# Changing a minibinder against the flagellar secretion chaperone FliS

Target, FliS from a candidate division Zixibacteria bacterium: MNNHLRTYQQMHISGLNQKELIVILYSGALRFIEEGRVLILKKDVPGTHEKLSKARNIFIHLLSTLDMETGGEFAIKLSSLYAYFIEKITMANATKNVEELDEIVPFIKDIKEAWEKIDINGEDIPDSKKMSRMEPVQVFSAEA

Starting binder: MRRDDDDDDDDDRRRLLRLRDLAEEGRENPKEIIKSIPKLGASIFRILSLPRSDLVELVEYWVE

Modelled complex:
């Protein structure tokens, strides 16, 4: 239905770097958690499940894409946070207990702020794709 | 000795055990783990090999 909205947002998102994309993901997880929290209090079981599943899926995806070989000890630690959030969101949905969500929200906010503080201007974004602009045209003389 | 398929199933079990152990560690010391993020700075993106295309797809899931 709204193909025009999706196209517009894809153009906007395609200009964002990895830091900006991750920050948006954390902001969205926080929004889904807050919406789920409100729906718990309203006793809207299907709505709670929908919103908390979306929040949980963000962390499941982030966890599943971490590279334990390149990340070593830090990737394991970050995975443990994602797994902890996944478990608390799952428990909040199962028990309809907002305290499970309220426990993790401050940590998710702290991670988002930590990502926002990282300076990635120029150094963090590998840009080997500029090779086509930097390669000079070789002059081939067919005369040998 | 060409029967190594059982060894491949061991990898799946190891992943499941690590997930359970990792969640417990994250529950025990979440603030200390979070504090390590700014100390890594820009190197955190080399450590995370999350493909940009996966991030874009996940963000698009959001925009619903």

All structures and binding outcomes here were computed, not measured.

## 1. Gly26 to Lys, Gly41 to Glu

For binding to the target, Gly26 to Lys with Gly41 to Glu was predicted to be strongly detrimental. Gly26, in helix 1, had grazed target Ser80, Leu81 and Tyr84, and loop residue Gly41 had grazed target Ile118. Long, charged side chains may not have fitted, but the variant could not be placed reliably, leaving the cause uncertain.

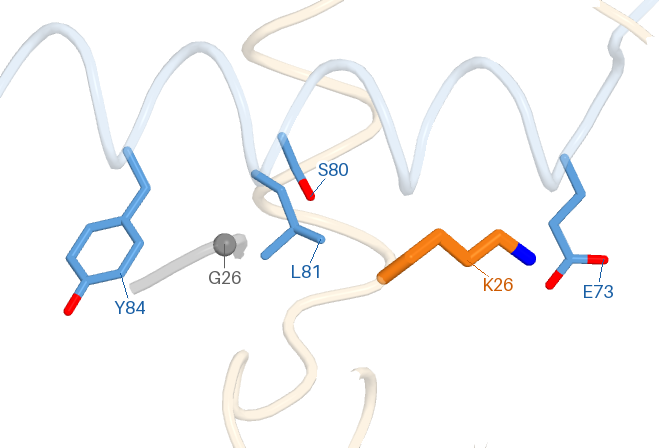
Gly26 (gray) to Lys (orange), overlaid on the earlier pose, with target Ser80, Leu81 and Tyr84 (blue). The close-ups each come from a single predicted structure, whose polar contacts are dashed; the discussion ignores those that don't recur across predictions.

## 2. Ala23 to Ile, Pro51 to Ser

For the Ala23 to Ile, Pro51 to Ser variant, predicted affinity improved. In helix 1, alanine had reached only target Ala83, while isoleucine added Tyr84 and Glu87, plausibly burying more surface. Loop residue Ser51 brushed target Gln18, where proline had made no lasting contact. Either change could have helped, and both entered the working design.

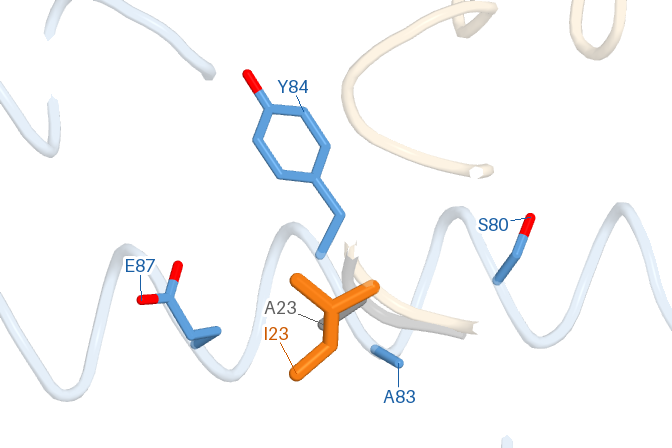
Ala23 to Ile, with target Ala83, Tyr84 and Glu87.

## 3. Ile37 to Val, Asp54 to Leu

Ile37 to Val with Asp54 to Leu moved predicted affinity up. In helix 2, valine kept target Ala114 and Trp115 and exchanged Ile118 for Phe74 and Ile111. In helix 4, leucine met target Thr65, whereas aspartate had lacked a stable partner. Both changes were kept, their joint benefit perhaps reflecting better nonpolar packing.

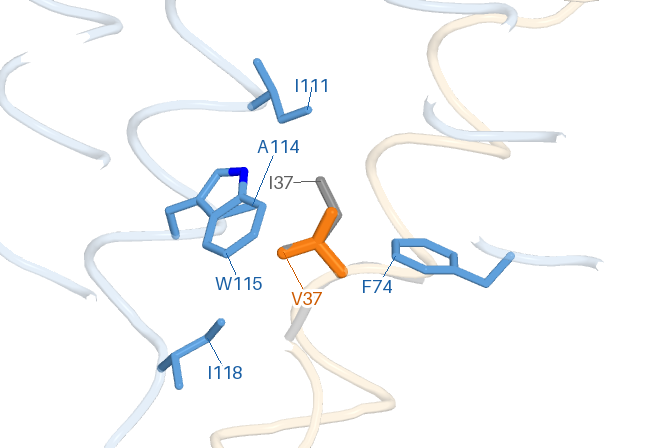
Ile37 to Val, with target Phe74, Ile111, Ala114 and Trp115.

## 4. Phe45 to Tyr, Leu48 to Met

Phe45 to Tyr with Leu48 to Met, both in helix 3, was detrimental to modelled binding. Phenylalanine had nestled among target Gln18, Lys19, Ile22, Trp115 and Ile118; tyrosine only skimmed Lys19, perhaps because its hydroxyl resisted burial. Methionine lay against target Ile22 and Trp115, giving up leucine's contacts with Leu66, Asp67, Phe74 and Ala75.

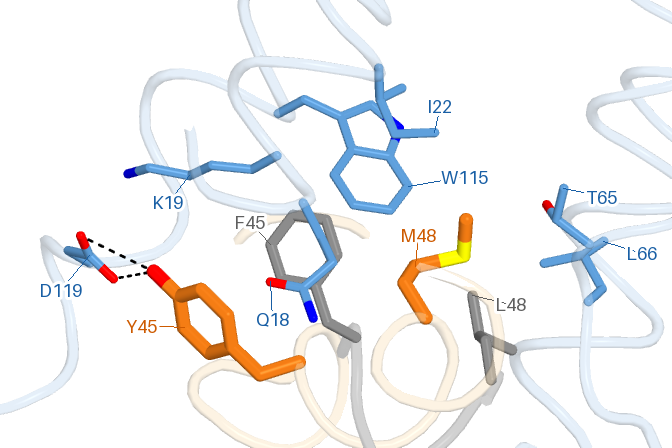
Phe45 to Tyr and Leu48 to Met, old binder overlaid on the new pose, with target Lys19, Ile22 and Trp115.

## 5. Phe45 to Leu

For the Phe45 to Leu variant, predicted affinity declined sharply. Leucine touched target Gln18 and Ile120 but lost the ring's other partners, including Ile22 and Trp115. Hydrophobicity alone seemed insufficient to fill this pocket.

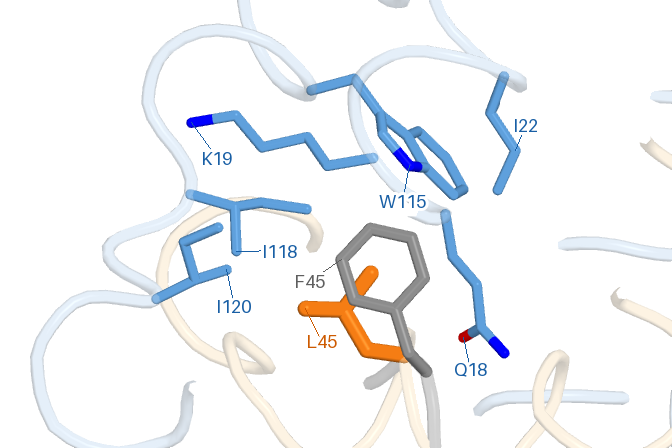
Phe45 to Leu, with target Gln18, Ile22, Trp115 and Ile120.

## 6. Leu50 to Phe, Arg52 to Trp

Leu50 to Phe with Arg52 to Trp sent computed affinity down. Loop position 50 lost its backbone hydrogen bond to target Gln18 and its contact with Trp115. In helix 4, arginine had hydrogen-bonded to the target backbone at Ile13, Ser14 and Leu16. Tryptophan, with fewer donors, simply rested against target Leu21.

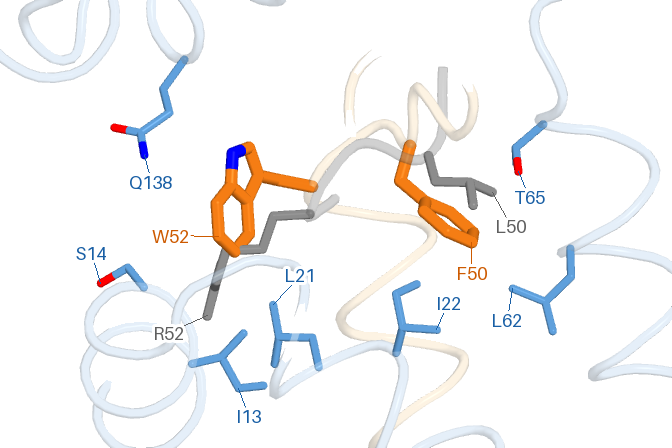
Leu50 to Phe and Arg52 to Trp, old binder overlaid on the new pose, with target Ile13, Ser14 and Leu21.

## 7. Leu40 to Met

For binding, Leu40 to Met in helix 2 was predicted to be detrimental. Both side chains contacted target Phe74, so the local contacts did not explain the loss, though backbone hydrogen bonds from binder helix 3 rearranged.

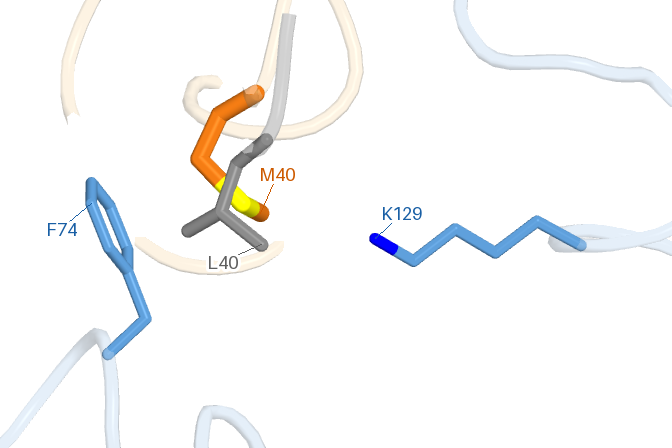
Leu40 to Met, with target Phe74 and Lys129.

## 8. Ser51 to Leu

For the Ser51 to Leu variant, modelled affinity declined. Serine had lightly touched target Gln18, while leucine found no lasting partner, and binder Phe45 lost target Trp115. A greasy side chain here may have disturbed the loop without burying anything in return.

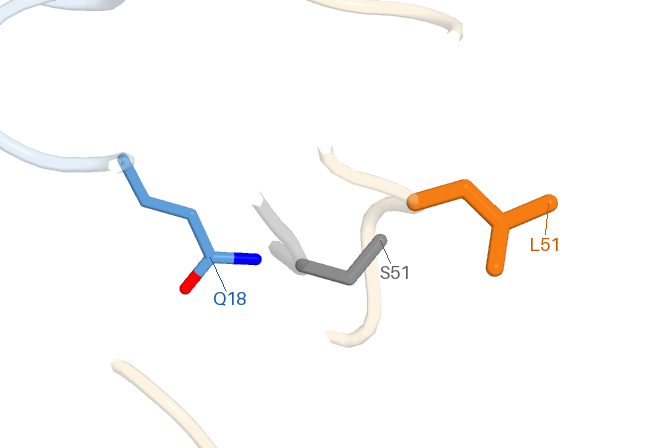
Ser51 to Leu, with target Gln18.

## 9. Ile47 to Val, Arg52 to Pro

Ile47 to Val with Arg52 to Pro pushed predicted affinity far down. In helix 3, valine still touched target Gly71 but lost the backbone hydrogen bonds to Thr70 and Gly71. Proline, which cannot donate hydrogen bonds, gave up arginine's hold on the target backbone. Either loss could have mattered.

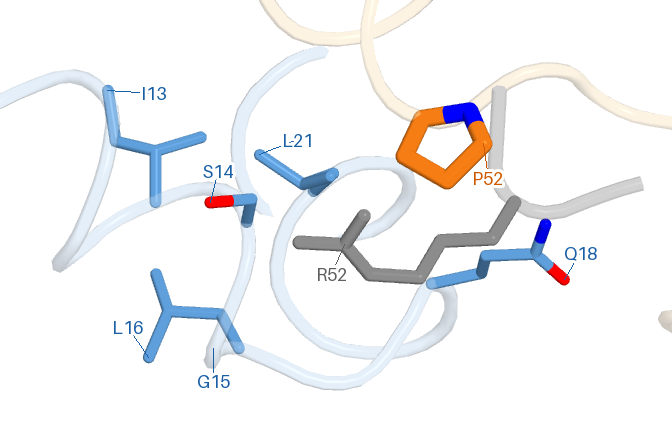
Arg52 to Pro, with target Ile13, Ser14, Leu16 and Gln18.

## 10. Trp62 to Asn

For binding to the target, Trp62 to Asn in helix 4 was predicted to be beneficial. Tryptophan had leaned on target Asn57, Ile58 and His61. Asparagine kept the latter two and hydrogen-bonded to His61, which binder Tyr61 now also touched. A compact polar partner apparently suited this histidine, and the change joined the working design.

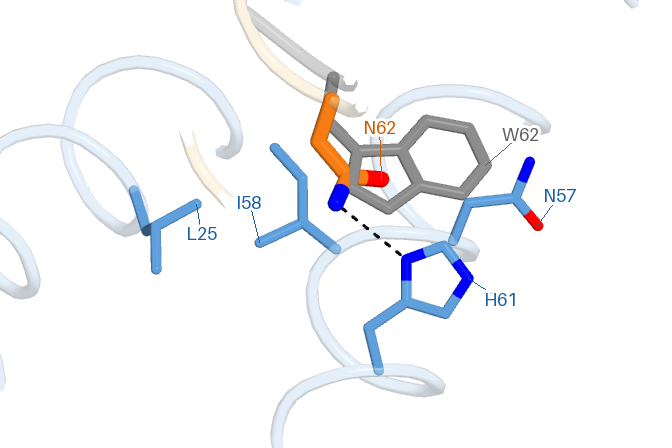
Trp62 to Asn, with target Asn57, Ile58 and His61.

## 11. Pro38 to Ala

For the Pro38 to Ala variant, predicted affinity held about steady. This helix 2 proline had only grazed target Ala114 and Ile118, and alanine made no consistent contact, so there was probably little to lose. Proline stayed.

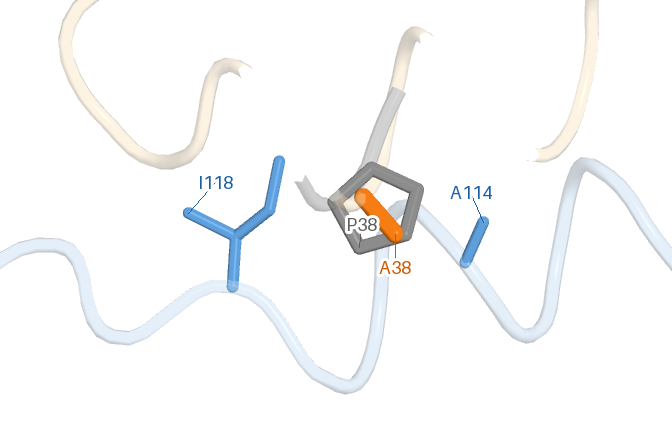
Pro38 to Ala, with target Ala114 and Ile118.

## 12. Leu22 to Ala, Leu48 to Ile

Leu22 to Ala with Leu48 to Ile brought computed affinity down steeply. In helix 1, Leu22 had covered target Ser79, Ser80 and Ala83; alanine scarcely reached Ser80. Position 48 traded target Leu66, Phe74, Ala75 and a backbone hydrogen bond with Asp67 for Trp115 alone. Lost bulk, isoleucine's branching near the backbone, or both may have been responsible.

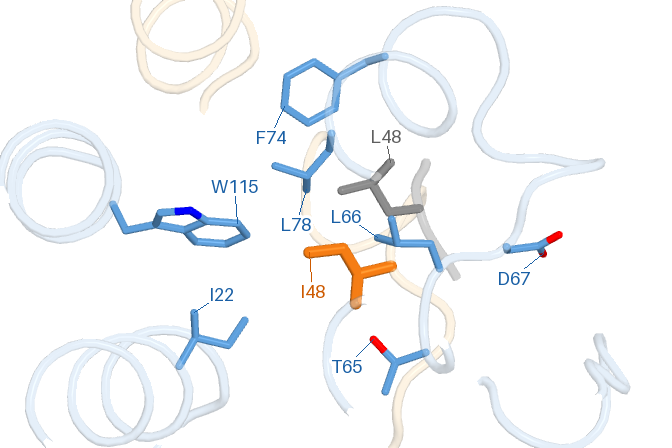
Leu48 to Ile, with target Leu66, Asp67, Phe74 and Trp115.

## 13. Pro30 to Ala, Leu58 to Ser

Pro30 to Ala with Leu58 to Ser was highly detrimental to predicted binding. Position 30, in helix 2, kept target Phe107. In helix 4, serine retained target Leu25 and His61, even hydrogen-bonding to the histidine, but lost Thr65. The new bond may not have repaid the lost nonpolar bulk, though removing proline could also have hurt.

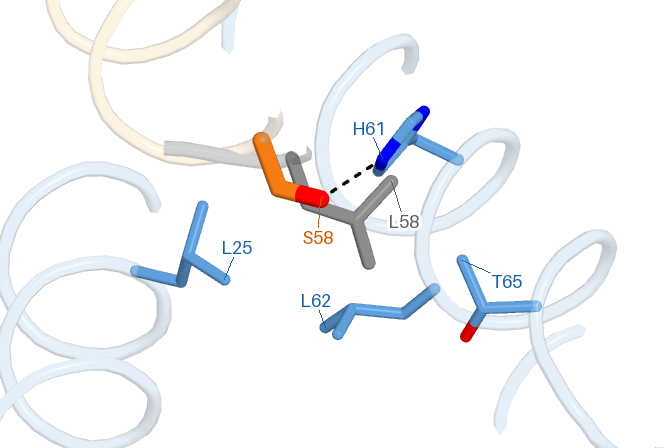
Leu58 to Ser, with target Leu25, His61 and Thr65.

## 14. Lys39 to Glu, Arg52 to Phe

For the Lys39 to Glu, Arg52 to Phe variant, modelled affinity declined greatly. Position 39, in helix 2, had no stable target contact either way. Arginine, which in this working design lay against target Asn17 and Gln18, gave way to a ring against Gln18 and Leu21. Binder Leu48 and Ser49 also lost their hydrogen bonds to target Asp67.

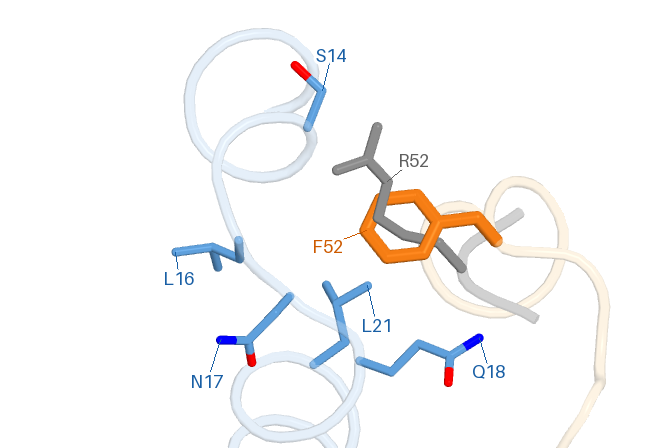
Arg52 to Phe, old binder overlaid on the new pose, with target Asn17, Gln18 and Leu21.

## 15. Phe45 to Leu

Phe45 to Leu, now in a binder carrying Asn62, drove predicted affinity far down. The ring had fitted against target Gln18, Lys19, Ile22, Trp115 and Ile120, all of which leucine merely brushed, again suggesting an underfilled pocket.

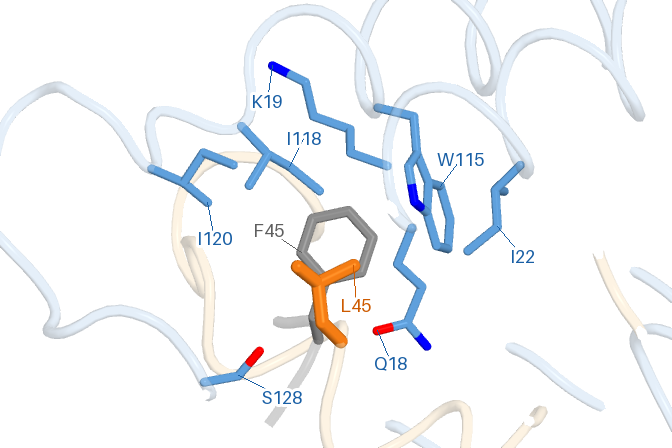
Phe45 to Leu, with target Lys19, Ile22, Trp115 and Ile120.

## 16. Pro30 to Val, Leu50 to Asn

For binding, Pro30 to Val with Leu50 to Asn was predicted to be severely detrimental. Valine kept target Phe107 and added Leu81. Asparagine preserved the backbone hydrogen bond to target Gln18 but replaced packing against Leu66 with a hydrogen bond to Thr65's backbone. Losing leucine's nonpolar surface or proline's rigidity may have outweighed these additions.

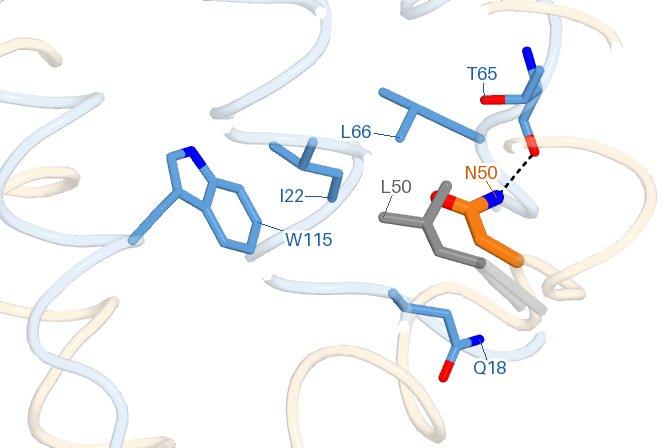
Leu50 to Asn, with target Gln18, Thr65 and Leu66.

## 17. Lys39 to Glu

For Lys39 to Glu alone, predicted affinity was essentially unchanged. Neither residue engaged the target consistently, and lysine stayed. This pointed to Arg52 to Phe as the likely cause of the decline in variant 14.

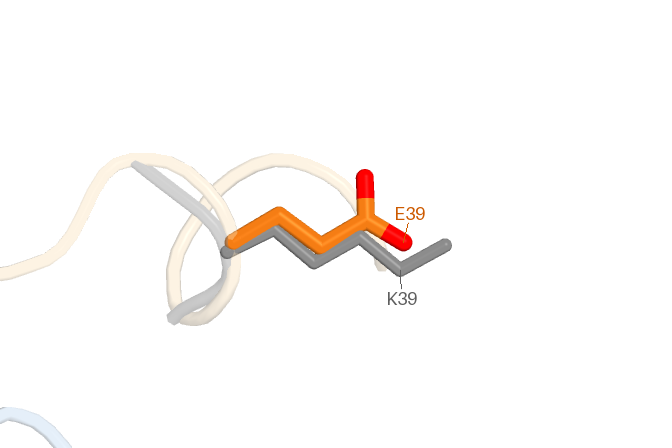
Lys39 to Glu, with no target residue near enough to draw.

## 18. Phe45 to Leu, Ile47 to Val

Phe45 to Leu with Ile47 to Val took computed affinity sharply down. Leucine retained only target Ile120. Valine's backbone bonded to target Asp67 instead of Thr70 and Gly71, while binder Leu48 lost target Asp67, Phe74 and Ala75. Given variant 15, losing the ring was probably damaging enough by itself.

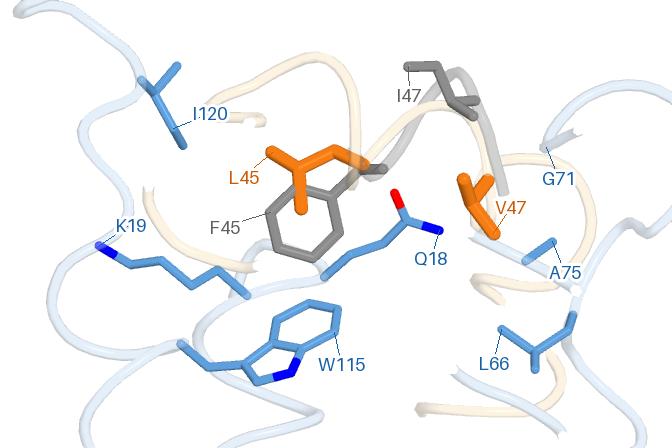
Phe45 to Leu and Ile47 to Val, with target Gly71, Ala75, Trp115 and Ile120.

## What FliS wanted from a binder

The best design was variant 10, predicted to bind far better than the start. It carried Ala23 to Ile, Ile37 to Val, Pro51 to Ser, Asp54 to Leu and Trp62 to Asn.

Final binder: MRRDDDDDDDDDRRRLLRLRDLIEEGRENPKEIIKSVPKLGASIFRILSLSRSLLVELVEYNVE

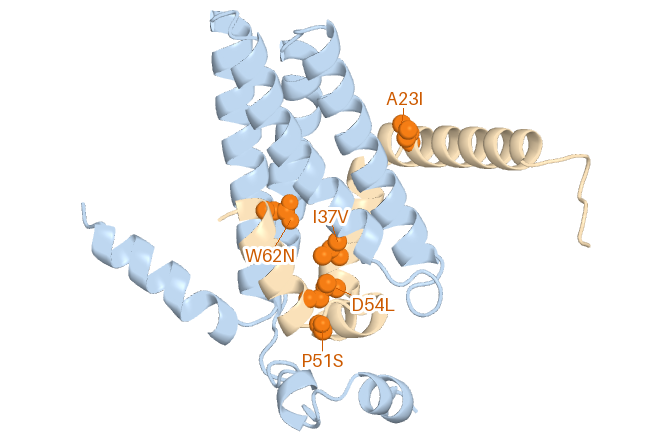
The final complex, with the target pale blue, the binder pale orange and changed side chains as orange spheres.

The predictions favored a closely fitted nonpolar interface, with binder Phe45 beside target Ile22 and Trp115, and leucines at binder positions 22, 40, 48, 50 and 58. Of these, only Phe45 and Leu40 were tested alone. Binder Ile23, Val37 and Leu54 supplied further packing, though each arrived in a paired change. Among polar binder residues, the predictions favored Arg52 near target Gln18, Ser51 over leucine in the loop, and Asn62 against target His61.

They disfavored replacing binder Phe45 even with tyrosine or leucine, and exchanging Arg52 for an aromatic residue or proline. Putting long, charged residues at both Gly26 and Gly41 also fared badly. Many poorer variants disturbed the backbone hydrogen bonds from binder Ile47 and Leu48 to target Asp67, Thr70 and Gly71, suggesting that these were worth preserving.